# Mutating a nanobody against a MoaD/ThiS family protein

A valine near the end of the target chain, just ahead of its two terminal glycines, is the landmark of this binding site. The target is a MoaD/ThiS family protein from Methanohalophilus, and the binder is a 117-residue nanobody.

Target sequence: MAAKKVRLFANVREKAGTSEIEVNGDTVSEILDEIIAKYPNLEELIFEDGKKLRGYINILINGENIQHIEGTDSTITEKDEVAIFPPVSGG

Starting binder: QWQLVESGGGLVQAGGSLRLSCTASGFISSYVVFGWYRQTAGNEREWVAFIDDDSDTLYADSVKGRFTISRDNAKNTVYLQMNSLKPEDTAVYYCAASDLKYETSSWGQGTPVTVSS

Predicted structure:
């Protein structure tokens, strides 16, 4: 229903052609589906084969990594700040 | 091949300030992103701040308004200005970087920061 703002950084921004997008969805999983529908070029950066989230991609809600919340099941509200950026380190 | 060297850590009283520096040396491209992380004993590393190739920044909620990440591309150096320090900021701070052109990355060795009450 209400659109969510998602900030994109570095190679994610470059691949999308914009540093901020608006997508619908109430969970990380749902907004990622919308992001890929609108920006298919991002699929290879975000997902491995079979729609498995790449383990090193960083997705934050209000500065908190979703790995410390509920992963792709994490809920998102319209006032949340969502960011997607590449790995800063390999390990 | 390339390495990160941190500096600037130390002991400081609550309410004080420190500035951390981290310099990348060796062969890296201009398409590099930097981050600062911190770690307390018995816990996993916690992300603190991120700066991308366009100098766009992002901060963990616990440090917003107190910490500022910046970069000097001519020196391949990233900084973390830490103001209004609290005892809970005590940690070993690590610089990290990824060269997105060559898909290489590195961690610094860490610089300890202690904030006394």
């Amino acid at each position: 229903m209400a659109a969510k703002k998602v900030r994109l950084f570095a190679n994610v921004r470059e691949k999308a052609g914009t540093s901020e997008i608006e997508v619908n969805g109430d969970t990380v999983s749902e907004i990622l589906d919308e992001i890929i529908a609108k920006y298919p070029n991002l699929e290879e950066l975000i997902f491995e084969d079979g729609k498995k989230l790449r383990g090193y991609i960083n997705i934050l809600i209000n500065g908190e990594n979703i790995q410390h919340i509920e992963g792709t099941d994490s809920t998102i509200t319209e006032k949340d700040e969502v960011a997607i950026f590449p790995p800063v380190s390999g390990g | 091949q390339w390495q990160l060297v941190e500096s600037g850590g130390g002991l400081v009283q609550a309410g004080g300030s420190l500035r951390l520096s981290c310099t990348a040396s060796g062969f890296i491209s201009s398409y590099v992103v930097f981050g600062w992380y911190r770690q307390t004993a018995g816990n996993e590393r916690e992300w603190v701040a991120f700066i991308d190739d366009d100098s766009d920044t992002l901060y963990a909620d616990s440090v917003k308004g107190r910490f500022t990440i910046s970069r000097d591309n001519a020196k391949n150096t990233v900084y973390l200005q830490m103001n209004s320090l609290k005892p809970e900021d005590t940690a070993v701070y690590y610089c990290a970087a990824s060269d997105l052109k060559y898909e290489t990355s590195s961690w610094g060795q860490g610089t300890p920061v202690t904030v006394s009450s």

All structures and binding outcomes here are computed, not measured. Residues are numbered sequentially along each chain, not by an antibody scheme.

That valine, V88, lies in the target's tail, which meets the binder's CDR3. Beside it, a hydrophobic strand surface (F9, L60, A83, F85) faces binder W47, F50 and L58. A helical patch (N11, R13, E14) faces binder Y31, L100 and the aspartates of CDR2. Each step mutates the template, meaning the best design so far, and is judged against it.

## The CDR3 periphery

Step 1 makes K101E+E103D at CDR3 positions with no lasting target contact. The predicted outcome for binding is essentially no change, and the template stays. Neither new residue engages the target, which probably explains the tolerance, although binder W47 loses its contact with target F85.

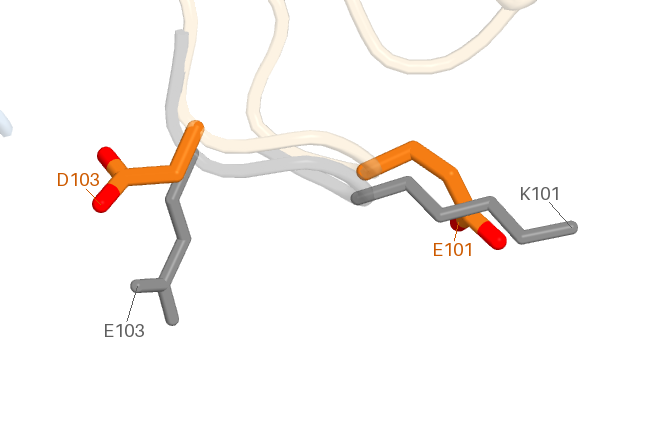
K101E+E103D, with no target residue near enough to draw; close-ups show old side chains in gray, new ones in orange and target residues in blue. Throughout, dashed lines are the polar contacts of just the one model drawn; the description keeps to bonds found in a majority of the models.

## CDR2, the strands and the helical patch

Step 2 is Y31V+F50V+T57Q. In CDR1, Y31 rests against target N11 and hydrogen-bonds to its backbone. In CDR2, F50 covers target F9, F85 and V88, and the T57 backbone bonds to target R7. Carrying these mutations, the binder is impaired in predicted binding. Q57 keeps the backbone bond, but V31 loses N11 and V50 retains only F85. Either aromatic ring may supply reach that valine lacks.

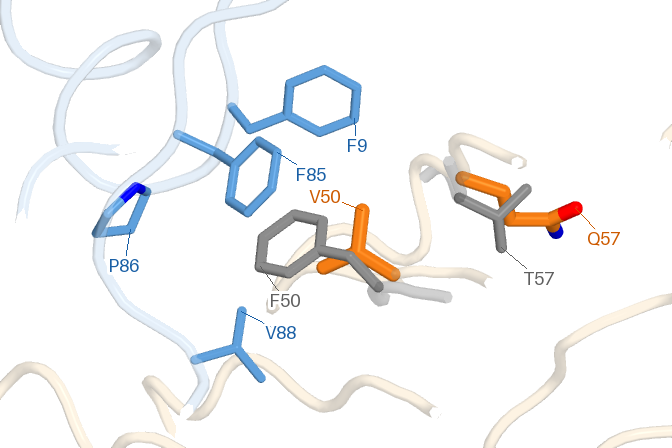
F50V+T57Q with target F9, F85, P86 and V88.

Step 3, D54W+D56F, replaces two CDR2 aspartates: D54 forms a salt bridge with target R13, and D56 lies against target F9. The binder is now expected to bind far less readily. The model cannot place it reliably, so its new contacts are unknown. Lost negative charge near R13 and added bulk are both plausible causes.

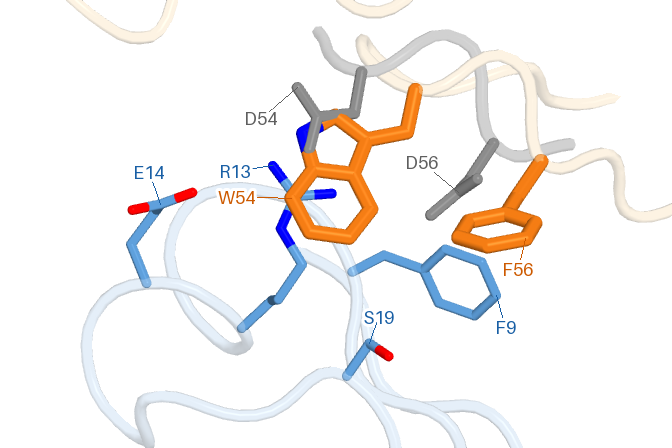
D54W+D56F with target F9, R13, E14 and S19.

Step 4 is L58V+K101E. L58 in CDR2 contacts target F9, L60, A83 and F85, while K101 has no stable partner. The pair may render the binder more potent, the prediction indicates, and this variant becomes the template. V58 keeps all those contacts except L60, E101 stays free, and the salt bridge from binder K64 to target E81 disappears. These losses do not explain the gain. K101E was also part of neutral step 1, which hints at a better fit for valine without isolating it.

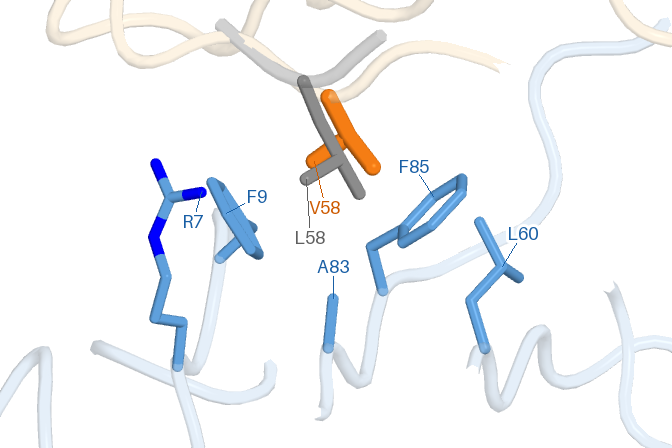
L58V with target R7, F9, L60, A83 and F85.

Step 5 introduces D56W+A96I, where D56 touches target F9 and A96 in CDR3 touches target V88. The computed outcome is a large decline in binding. No dependable arrangement of the complex emerges. Both mutations enlarge a side chain already in contact, so crowding is a reasonable guess.

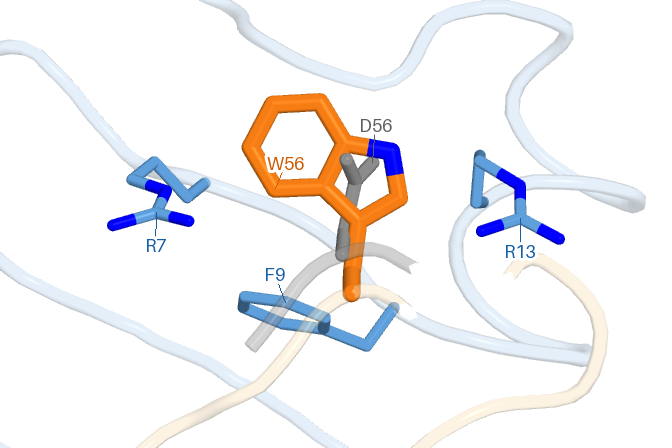
D56W with target R7, F9 and R13.

## CDR1 and CDR3 along the target's tail

Step 6 is F34Y+S105G. F34 in CDR1 grazes target V88, and in this template S105 in CDR3 hydrogen-bonds to the backbone of target S89. With both mutations, the binder is about unchanged in predicted binding, and neither is kept. Y34 remains marginal and G105 loses contact, suggesting that the serine's bond is dispensable.

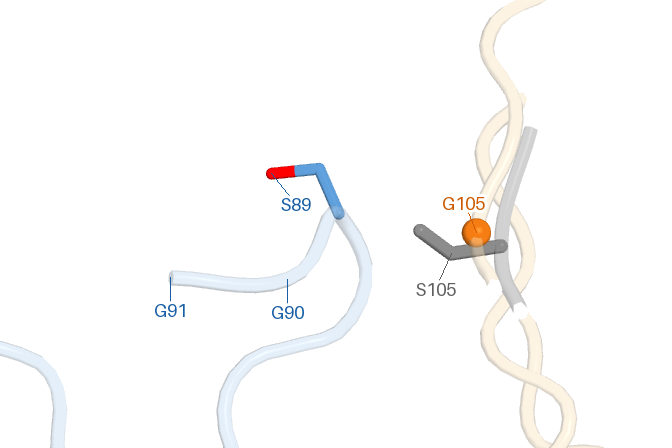
S105G with target S89, G90 and G91.

Step 7, S98F+S106H, alters two CDR3 serines: S98 lightly brushes target P87, V88 and S89, and S106 just reaches G90. The modelled binder now binds far less readily. F98 presses against P87 and V88, and H106 has no steady partner. Binder L100 gains target A10, while Y31 loses its bond to the N11 backbone. The bulky ring may shift the binder, though the histidine could also contribute.

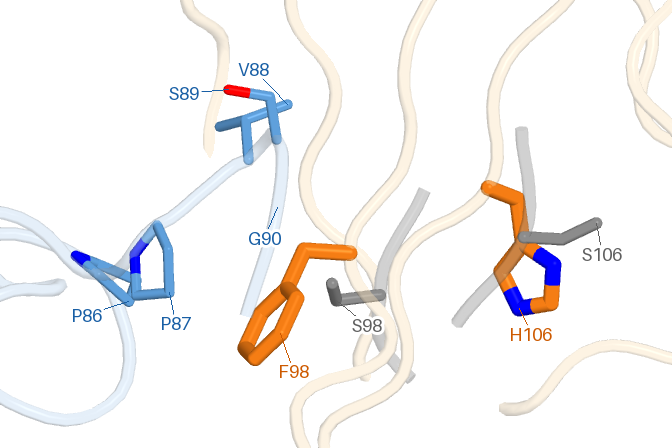
S98F+S106H with target P86, P87, V88, S89 and G90.

Step 8 is L100E+S105N+S106G, all in CDR3. L100 leans on target N11, S105 bonds to the S89 backbone, and S106 skims G90. The set may leave the binder less potent than the template, according to the prediction. E100 and G106 make no lasting contact, N105 lies against G90, and binder Y31 again loses its hydrogen bond. Trading leucine's nonpolar contact for a charge is one possible cost.

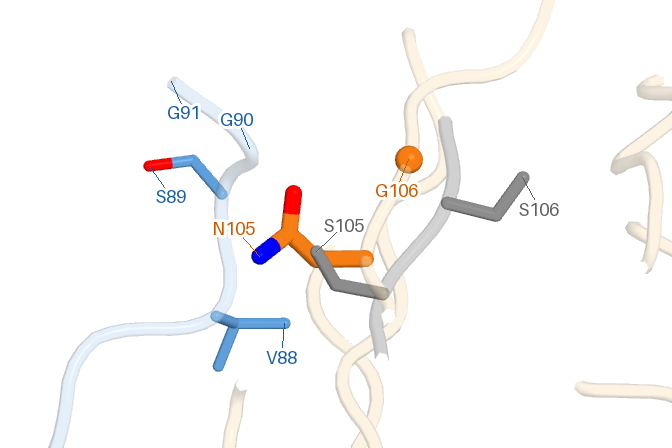
S105N+S106G with target V88, S89, G90 and G91.

Step 9 makes D54E+S105N, changing a salt-bridge partner of target R13 and the serine bonded to target S89. The predicted outcome is no real change, so the template stands. E54 preserves the bridge but approaches the like charge of target E14, while N105 only skirts the tail. Either acid seems acceptable at position 54.

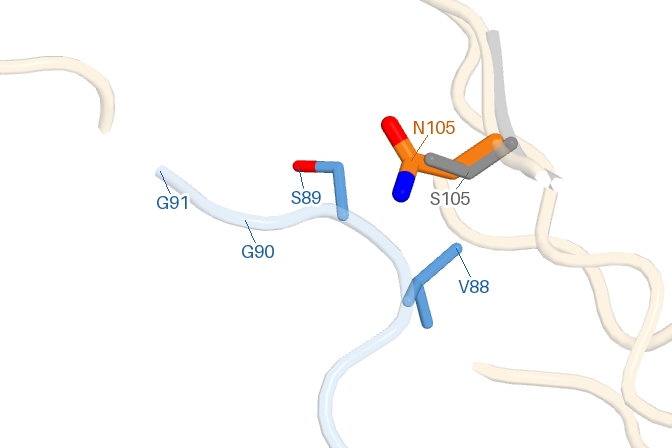
S105N with target V88, S89, G90 and G91.

Step 10 is V33F+S105Y. V33 in CDR1 sits against target V88, and S105 bonds to the S89 backbone. Carrying the two rings, the binder is impaired in computed binding. F33 reaches target A10, P86 and V88, and Y105 covers S89 and G90. Binder D56 gains a salt bridge to R7 and binder L100 gains A10, but Y31 loses its N11 bond and V58 loses F85. The added contacts may come at the price of a poorer overall fit.

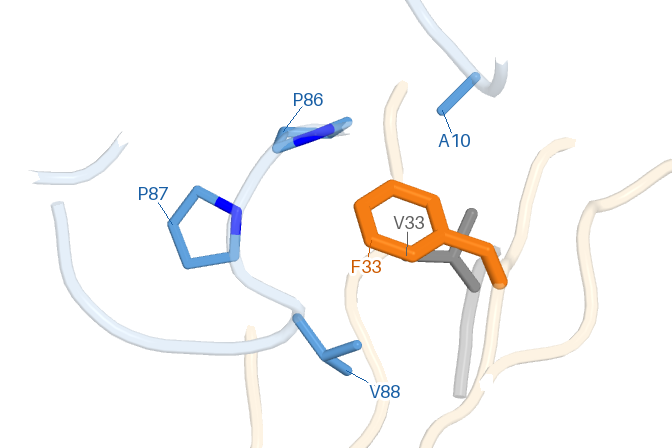
V33F with target A10, P86, P87 and V88.

Step 11 is D54E+S98N+E103D. D54 pairs with target R13, S98 only brushes the tail, and E103 has no stable contact. The binder is now predicted to bind more readily, and all three mutations enter the template. N98 hydrogen-bonds to the backbone of target P87, rests against V88 and forms a backbone-to-backbone bond with it. Binder S105 now lies against S89 and bonds to the G90 backbone. E54 keeps the R13 bridge, and D103 stays free.

A small polar side chain suits a tail that offers backbone groups as partners. Since the other two mutations appeared in neutral steps, N98 is a plausible contributor, but it is not tested alone.

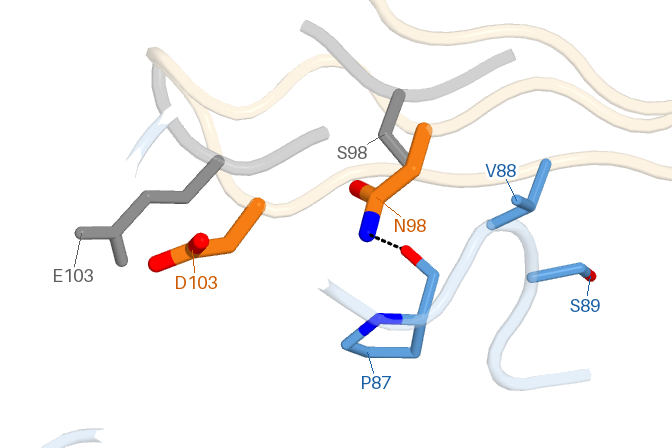
S98N+E103D with target P87, V88 and S89.

## The hydrophobic center and its flanks

Step 12 is F50V+T57R+V58F in CDR2. F50 spans target F9, F85 and V88, T57 bonds through its backbone to R7, and V58 meets F9, A83 and F85. By prediction, these mutations may render the binder far less potent. Its position on the target becomes uncertain. Moving the ring from 50 to 58 may leave both a gap and a clash, and R57 would add positive charge near target R7.

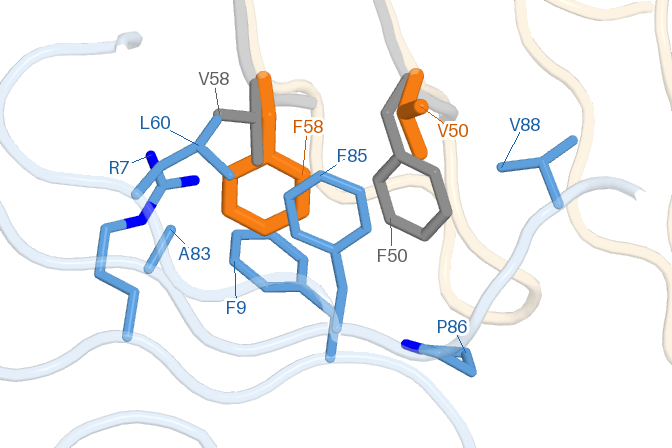
F50V+V58F laid onto the template's pose, with target R7, F9, L60, A83, F85, P86 and V88.

Step 13 introduces G35N+L100Y. G35 in CDR1 scarcely reaches target V88, and L100 contacts target N11 and P86. The computed outcome is about the same binding, and the template is retained. N35 grazes F85 and V88, while Y100 spreads over A10, N11 and E14 and hydrogen-bonds to R13. Binder W107 gains V88, but F50 loses it and Y31 leaves N11 entirely. Gains and losses appear to cancel.

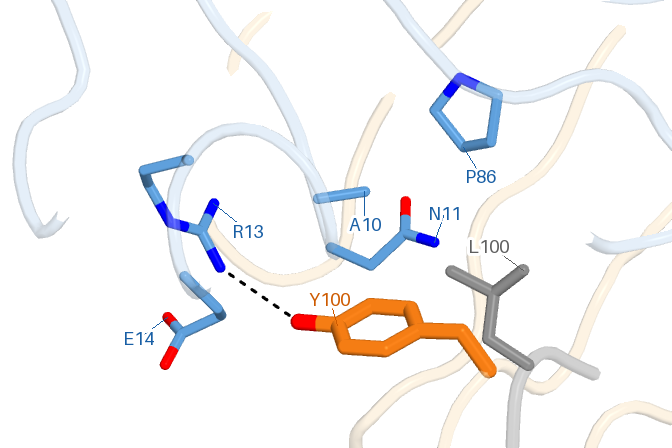
L100Y with target A10, N11, R13, E14 and P86.

Step 14, F50L+D53S+N98P, changes the ring over target F9, F85 and V88, a CDR2 acid that pairs with R13 near E14, and the asparagine bonded to the tail. With this set, the binder is greatly impaired in predicted binding. No reliable complex results, and any of the three could be responsible: leucine is smaller than phenylalanine, serine is uncharged, and proline has no hydrogen-bond donor.

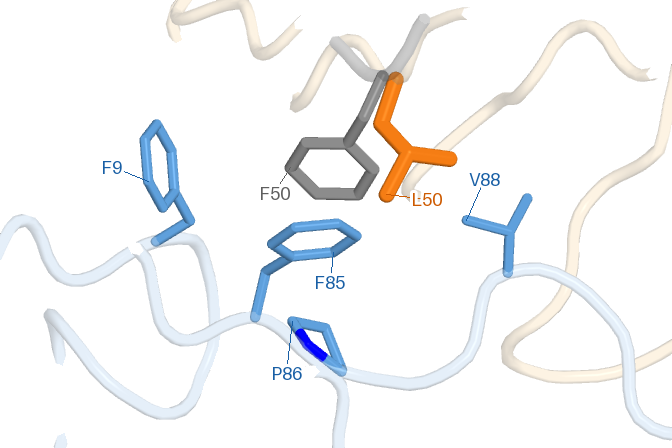
F50L laid onto the template's pose, with target F9, F85, P86 and V88.

Step 15 is E54T+N98V. E54 forms a salt bridge with target R13, and N98 bonds to target P87 and V88. The binder is now expected to bind far less readily. T54 has only a hydrogen bond to R13, V98 touches V88 without the former bonds, and binder S105 loses its hold on S89 and G90. Weaker polar interactions on both flanks probably account for the drop.

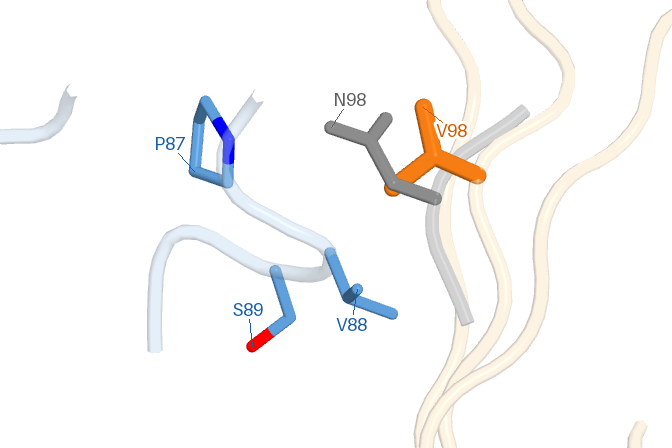
N98V with target P87, V88 and S89.

## CDR1 and CDR2 around target V88

Step 16 is V32N+F34R in CDR1, where V32 has no persistent target contact and F34 only grazes V88. The pair may make the binder more potent, as modelled, and both mutations join the template. N32 remains out of contact and R34 is as marginal as its predecessor, so the contacts leave this improvement unexplained.

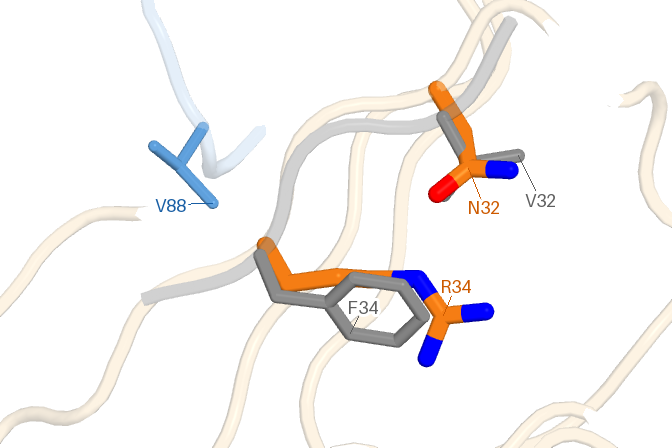
V32N+F34R with target V88.

Step 17 makes R34S+F50L. R34 lies at the edge of target V88, and F50 covers F9, F85 and V88. The predicted outcome is a large decline, and the variant cannot be placed with confidence. Every variant that replaces F50 fares worse, which suggests that its ring matters, although each also carries other mutations.

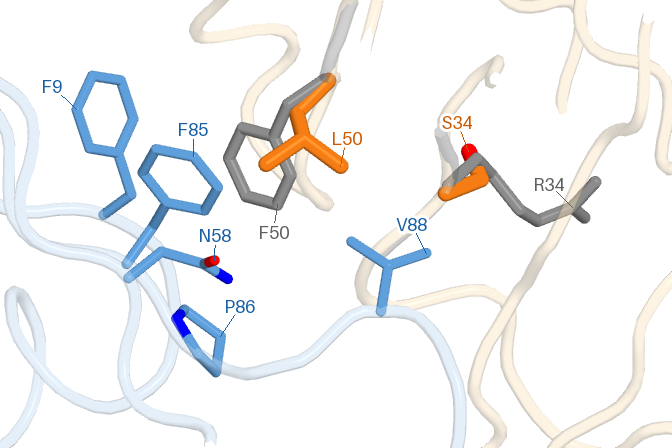
R34S+F50L laid onto the template's pose, with target F9, N58, F85, P86 and V88.

## The whole interface

The best design is the template from step 16, carrying V32N+F34R+D54E+L58V+S98N+K101E+E103D. Its predicted binding is far better than that of the starting binder. The interface is modelled with confidence and again includes the salt bridge from binder K64 to target E81.

Final binder: QWQLVESGGGLVQAGGSLRLSCTASGFISSYNVRGWYRQTAGNEREWVAFIDDESDTVYADSVKGRFTISRDNAKNTVYLQMNSLKPEDTAVYYCAANDLEYDTSSWGQGTPVTVSS

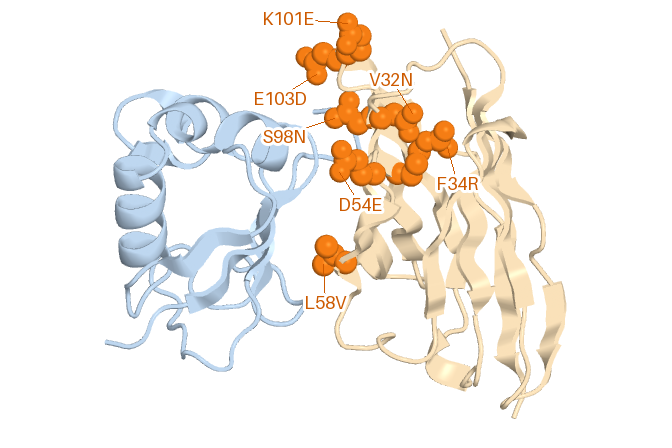
The final complex, with the target in pale blue, the binder in pale orange and side chains that differ from the start as orange spheres.

On the target's strands, the predictions favor closely fitted hydrophobic side chains: aromatic W47 and F50 on the binder, with a compact valine at 58. At the helical patch, they favor acids at binder positions 52 to 54 around target R13, with Y31 and L100 against target N11. Along the tail, they favor modest side chains, with binder V33 against target V88 and N98 hydrogen-bonding to the backbone. Polar N32 and R34 are favored as a pair for reasons the contacts do not show, while positions 101 and 103 appear tolerant.

The predictions disfavor combinations that shrink F50, remove an acid facing R13, put a nonpolar residue at 98, or add bulk at 33, 56, 58 or 96. These lessons come from grouped mutations, so the share of each position remains an inference. Across them, fit and polar pairing appear to serve predicted binding better than extra contacts from larger side chains.